Fitting a minibinder to a DinB family protein

The surface this binder covers is a mostly helical patch on a DinB family protein from Eubacteriales, where aromatic side chains lie among serines and acidic residues. The binder, 86 residues long, meets it mainly through the first of three helices.

The target sequence is: MNKQQIMELYGYNDWANHKLFEAMSSLEHEEFSRNLGSSFGSMRDTLVHIVGAEELWLSRWRGEQGRTLLKAEDFPDYSTLAEHWYNFQSQMRGFLESLAEEELQEIISYKNIHGNPYSLELWKQMLHVINHSSFHRGQIVTMLRQLKKQPPSCDLVYYYLGKR

The starting binder is: NLYDQVRRLRFMVAILFWNVKNKRGGSLKELEKKYREFQKASEELEKDVKRLTGDKELIELLDKAEEYLEEIKEMLEELEEEEKKN

In silico complex, binder last:
Amino acid sequence: MNKQQIMELYGYNDWANHKLFEAMSSLEHEEFSRNLGSSFGSMRDTLVHIVGAEELWLSRWRGEQGRTLLKAEDFPDYSTLAEHWYNFQSQMRGFLESLAEEELQEIISYKNIHGNPYSLELWKQMLHVINHSSFHRGQIVTMLRQLKKQPPSCDLVYYYLGKR
Amino acid sequence: NLYDQVRRLRFMVAILFWNVKNKRGGSLKELEKKYREFQKASEELEKDVKRLTGDKELIELLDKAEEYLEEIKEMLEELEEEEKKN
């Protein structure tokens, strides 16, 4: 994959997250936090995991040490999480813009949350983040339907077709 | 660009909507200040979108933000009345 393709997918990822946050702004606090039986229980916890994973991966690519996953208890309110994500997205965008084409093929080592070492090409790690966030957004879409709410239309094809 | 500005405004308005609806995010005075700032920003942005582009989809996105701002205004007026009773 080349830089232009990666930047398009990250533009998609921001677009999809943005639509999801907007759709959830109408939720009652209790609905946002309700355990609906998903992998992380609630929409809140799932969304914290999406944002936290994106931040953790970016910290690895920037060579930052000691970053851990975000904790759901630090984000009891939708608004606190939404503001946190909004401020974060500019950091990811800045990293992508500064990235040189040849860096995508470089093997970047990292340690998982248990301290186990791994190595992969940077572009594969970046693609993993897109896939991981899309997977968990699907869980949130399901939870919105369980609450009888209309989920946003955030499939990749709509982004490429110019939907806003 | 104007598209990014519209999306930013809509996101900020969505946050304010949730805060006012759920009685979170600060004092009534602080929430009213944010409402006034976003209302002014929306009016200015609407003029720029209509004047410079005429993009119907972008105008529709702004119209939805204005709908939320109207709901926010109504909720803030209700909260203000509640405070006056004390």

However plausible they look, all structures and binding effects here are computed, not measured. Each mutant is made from and compared with the baseline, the best design so far.

With K21S+E57D+L58K, the binder's predicted hold loosens sharply. Its Lys21 had hydrogen-bonded to the backbone of target Ser26 and paired with Glu28, while its Glu57 lay against target Arg164. The mutant cannot be placed reliably, so no new contacts explain the loss.

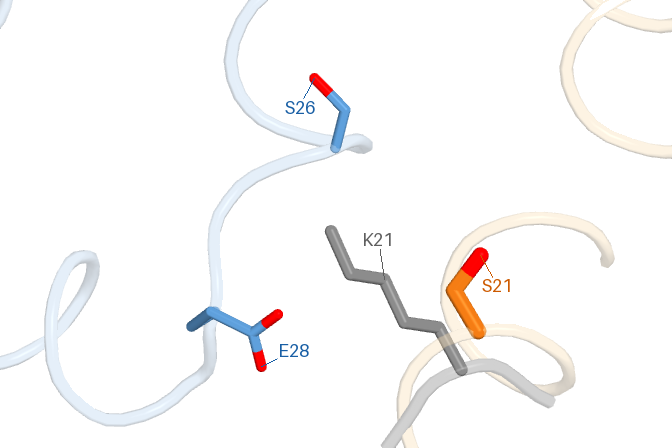
K21S beside target Ser26 and Glu28, with the old side chain gray, the new one orange and target residues blue. Each close-up shows one of several predicted models, with close polar atoms joined by dashes; some don't hold up in repeat predictions, and the text doesn't count them.

The R8Y+F11P+W18F mutant is predicted to engage less strongly than the baseline. Binder Phe11 had reached target His18, Phe21, Ala82, Trp85 and Tyr86; proline keeps only Tyr86 and may distort the first helix. Phenylalanine also lacks the ring NH that lets binder Trp18 bond to the backbone of target Leu27.

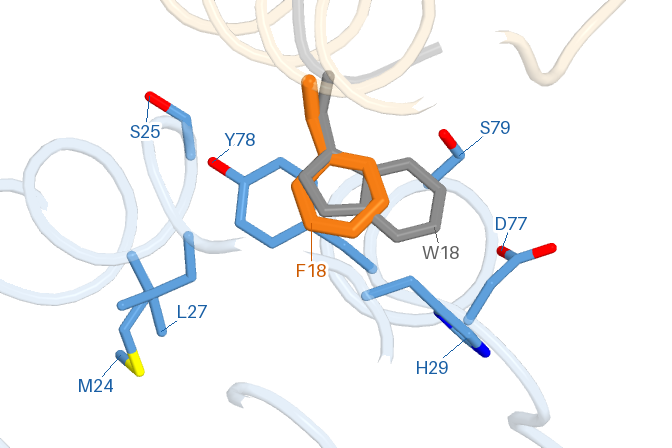
W18F near target Ser25, Leu27, His29 and Tyr78.

R7H+R10M+F17K probably makes a far worse binder, by prediction. Binder position 7 nearly loses target His18, and Met10 still touches target Glu22 but cannot replace arginine's salt bridge. Either loss could matter.

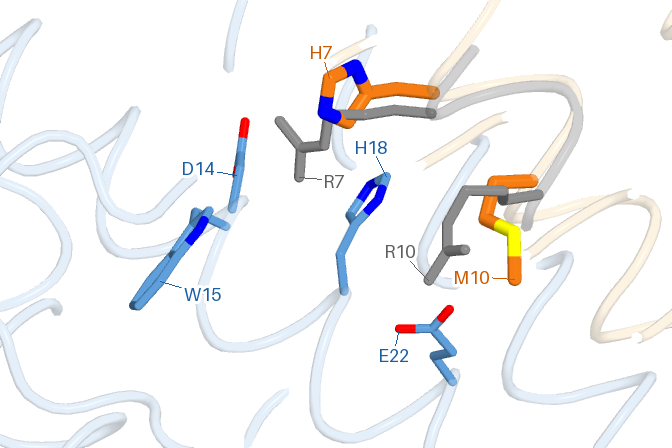
R7H+R10M near target His18 and Glu22.

The computed outcome of R8Y+F11M+F17R is an improvement, and it becomes the baseline. Binder Tyr8 stays against target Tyr86, and flexible Met11 fits the target's aromatic cluster. Where Phe17 only rested on target Ser26, Arg17 also hydrogen-bonds to Ser25, plausibly suiting this polar spot. No single change can take the credit.

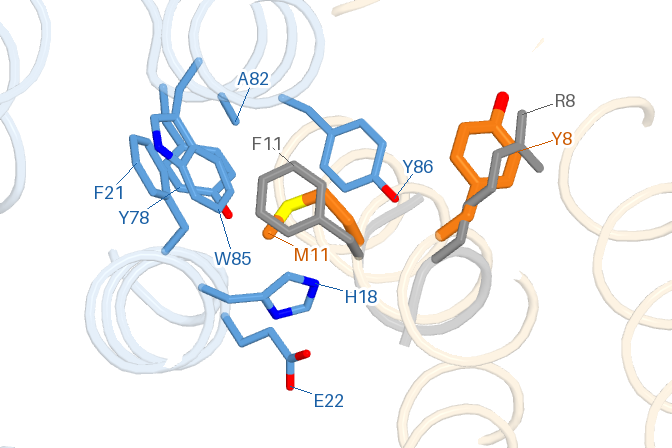
F11M+R8Y among target His18, Phe21, Trp85 and Tyr86.

With A14L, the modelled hold tightens, and the change is kept. Midway along the binder's first helix, alanine had touched only target Glu22, whereas leucine also reaches Phe21 and Ser25. The larger side chain probably fills spare room, though neighboring contacts shift too.

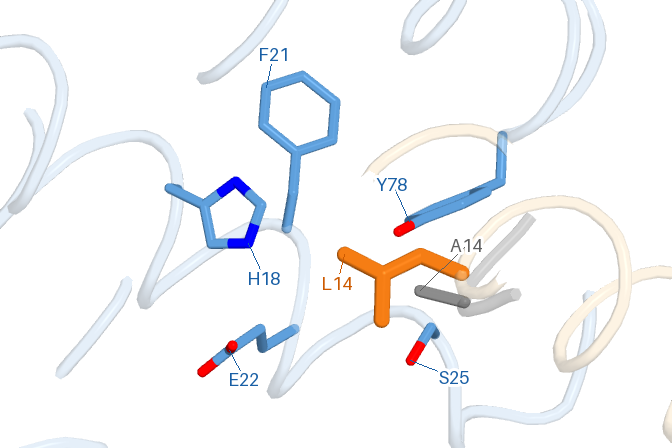
A14L beside target Phe21, Glu22 and Ser25.

The Y3L+K21L+E57S mutant is expected to engage about as strongly as the baseline, which stays. Binder Leu21 lies against target Ser26 and Leu27, and the salt bridges to target Glu28 and Arg164 disappear. Neither bridge seems essential.

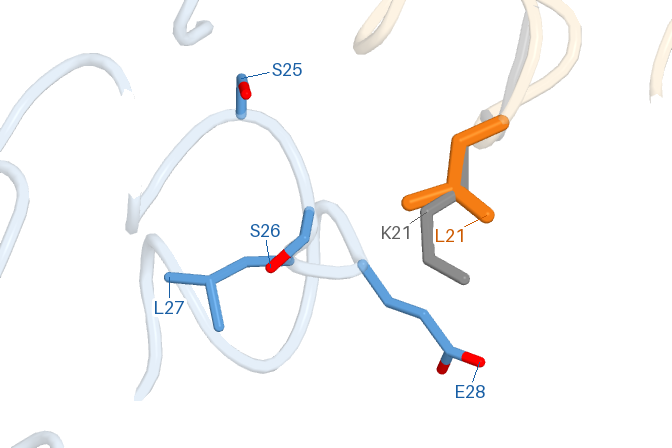
K21L near target Ser26, Leu27 and Glu28.

Y8L+M11L+K21M+E57K is predicted to be a worse binder. Binder Leu11 loses target Trp85, perhaps because a branched side chain fits less readily than methionine. The bridges to target Glu28 and Arg164 go too, but the previous mutant tolerates that.

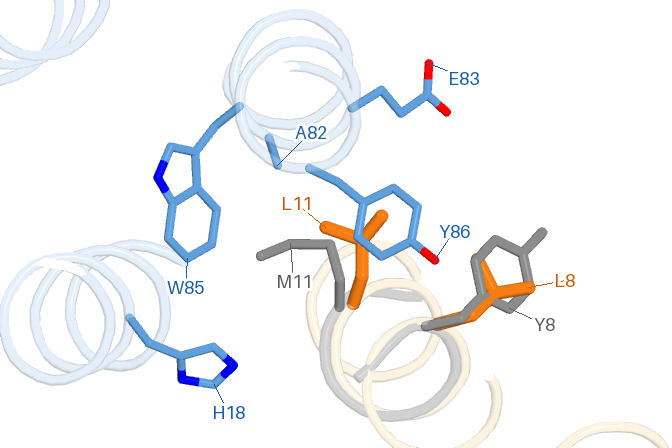
M11L+Y8L near target Ala82, Trp85 and Tyr86.

For R10Q+M11G+I15F, the computed result is a large loss. Binder Gln10 gives up the bridge to target Glu22, and Phe15 loses isoleucine's contact with target Ala82. Glycine removes nearly all the packing at binder position 11 and may also destabilize the helix.

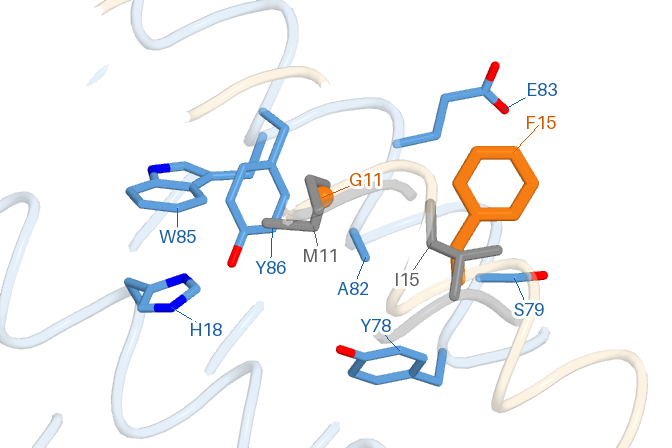
I15F+M11G near target Ser79, Ala82, Glu83 and Tyr86.

With Y8R+R10F+M11F+R17K, the predicted grip weakens. Binder Phe10 cannot pair with the charge on target Glu22, and Lys17 hydrogen-bonds to the target serines without arginine's packing. Binder Phe11 touches more of the target than methionine does, so broader contact is no guarantee.

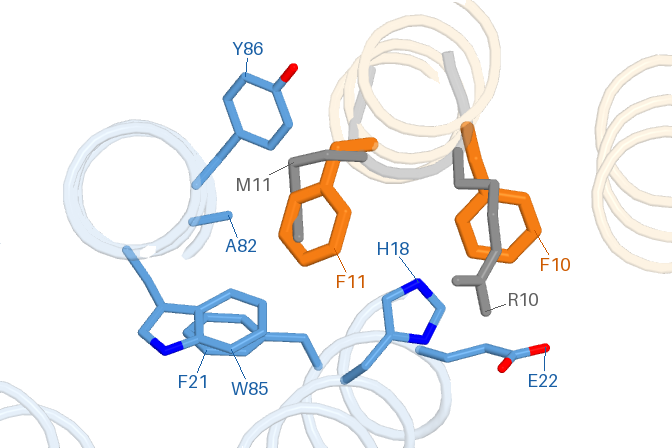
M11F+R10F among target His18, Phe21, Glu22 and Trp85.

The D4E+L14F+K21E+N22L mutant is modelled as engaging far less strongly, and its position on the target is uncertain. The old contacts suggest possible causes: binder Phe14 may crowd leucine's space, Glu21 may repel target Glu28, and Leu22 cannot make asparagine's hydrogen bonds to the target backbone at Leu27 and His29.

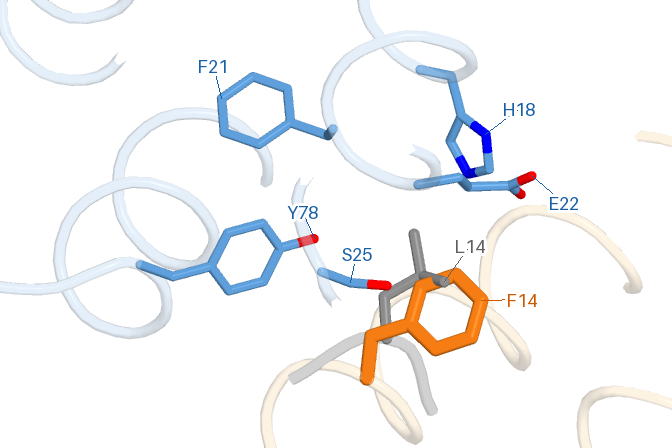
L14F beside target Phe21, Glu22 and Ser25.

R10H+K23R+Q39K+K64R is predicted to be a better binder, and all four changes carry forward. Binder His10 trades arginine's salt bridge with target Glu22 for a hydrogen bond and still bonds to His18. From the third helix, Arg64 now bridges to Glu22, which lysine had only grazed. This shared grip may explain the gain, since binder positions 23 and 39 make no lasting target contact.

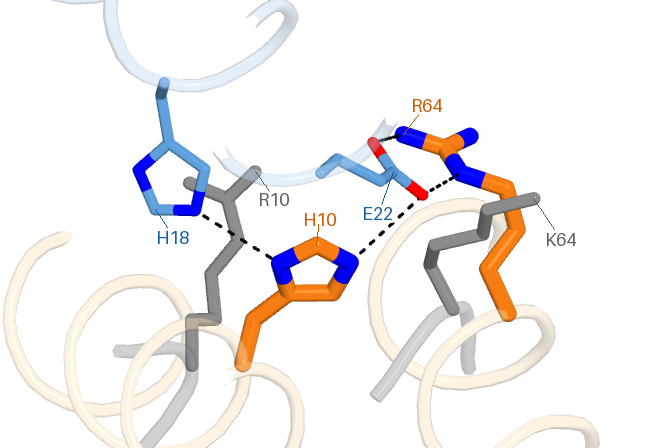
R10H+K64R with target His18 and Glu22.

The computed outcome of M12Q is essentially no change, so the baseline stands. Although this position lies on the binder's first helix, neither side chain steadily touches the target here.

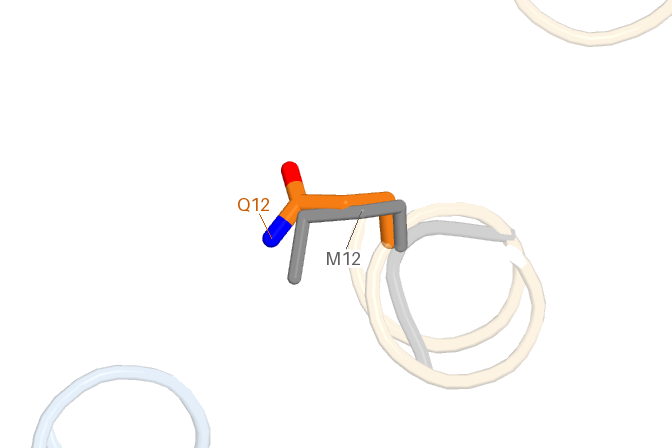
M12Q, with no target residue near enough to draw.

With L14V+I15M+W18F+R24Q, the modelled hold loosens. Binder Phe18 again lacks the bond to target Leu27, Met15 loses target Ser79, and Gln24, in the loop, drops the bridge to target Asp77. Binder Val14 keeps leucine's partners, making the other changes likelier causes.

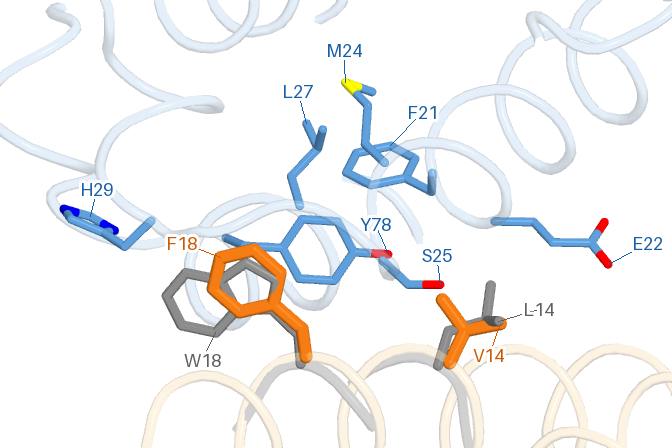
W18F+L14V near target Glu22, Ser25, Leu27 and Tyr78.

The Q5E+E44Q+L61M mutant is predicted to engage about as well as the baseline and is not kept. None of these binder positions had steady target contact, and Met61 now only brushes target His18.

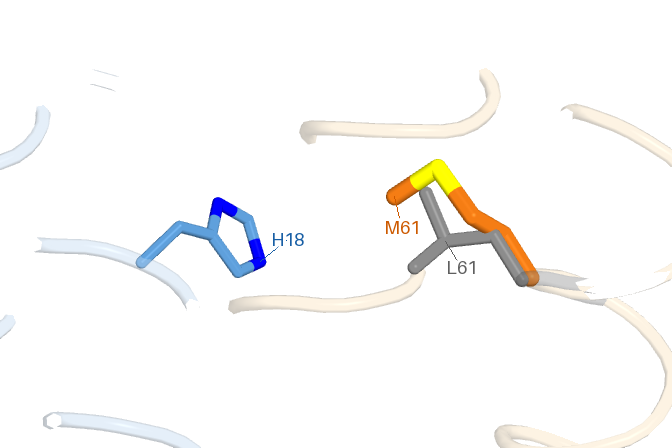
L61M beside target His18.

N1S+K33E+L61M is probably neutral by the same prediction, leaving the baseline in place. Binder positions 1 and 33 stay off the interface, which may be why even a charge reversal passes, and Met61 again just grazes target His18.

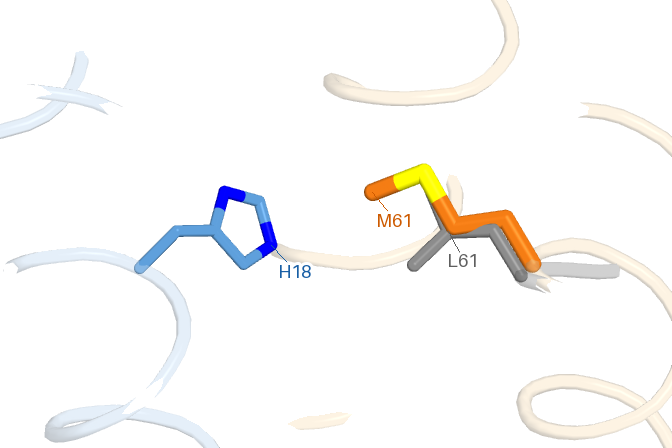
L61M with target His18 nearby.

For R7V+Y8V+R64H, the predicted result is a loss. Binder Val7 cannot make arginine's hydrogen bonds to target His18 and Gln89, and Val8 touches target Tyr86 without the former backbone hydrogen bond. The shorter His64 hardly reaches target Glu22.

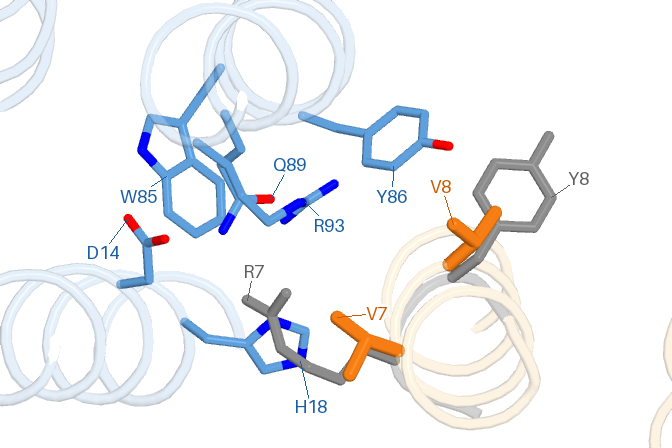
R7V+Y8V near target His18, Tyr86 and Gln89.

With R7N+H10E+N22Y+R64D, the computed hold weakens greatly. Binder Glu10 and Asp64 put negative charges beside target Glu22, probably turning attraction into repulsion. Binder Asn7 also loses arginine's hydrogen bonds, while Tyr22 bonds to target Glu28 in place of Leu27.

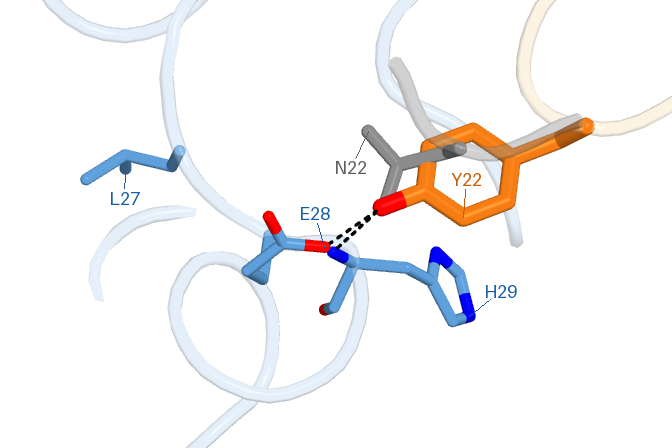
N22Y beside target Leu27, Glu28 and His29.

The M11F+N19S+R64N+Y68K mutant is expected to engage less strongly than the baseline. Binder Ser19 loses asparagine's hydrogen bond to target Ser79. Lys68 takes over the bridge to target Glu22, but the packing from binder Arg64 and Tyr68 is gone. Phe11 adds contact with target Ala82, apparently without making up the difference.

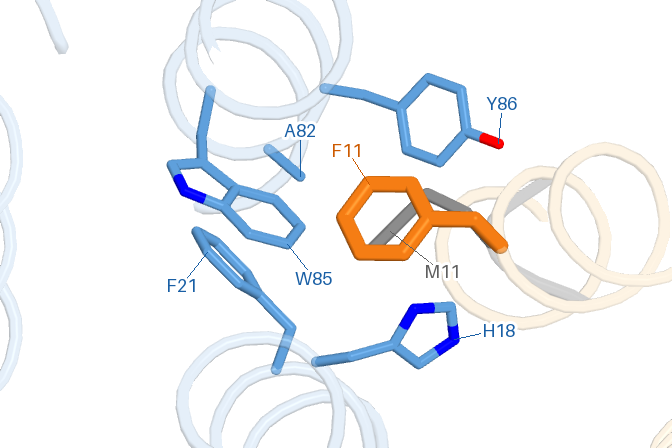
M11F among target His18, Phe21, Ala82, Trp85 and Tyr86.

The best design overall carries R8Y+R10H+F11M+A14L+F17R+K23R+Q39K+K64R. It is predicted to bind far better than the start, and its interface is modelled with confidence.

Its sequence is: NLYDQVRYLHMMVLILRWNVKNRRGGSLKELEKKYREFKKASEELEKDVKRLTGDKELIELLDRAEEYLEEIKEMLEELEEEEKKN

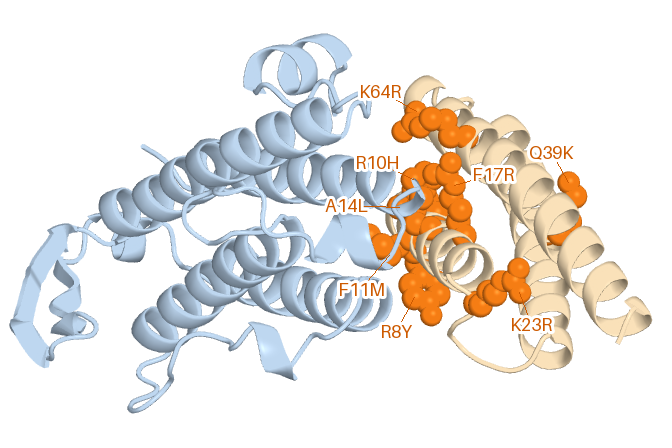
The final complex, with the target pale blue, the binder pale orange and side chains that differ from the start as orange spheres.

The predictions favor a binder helix with a nonpolar center: Met11 against the target's aromatic cluster, Tyr8 on target Tyr86, Ile15 over target Ala82, and Leu14, the only gain traced to a single change. Binder Trp18 offers both bulk and a hydrogen bond to the target backbone.

Around that center they favor polar partners. Binder His10, Arg64 and Tyr68 surround target Glu22, while binder Arg7, Arg17, Asn19 and Asn22 supply hydrogen bonds and Arg24 pairs with target Asp77. The salt bridges from binder positions 21 and 57 appear dispensable. Although the losses all come from combined changes, they argue against acidic residues facing target Glu22, proline or glycine at binder position 11, and side chains that give up the hydrogen bonds at binder positions 7 and 18.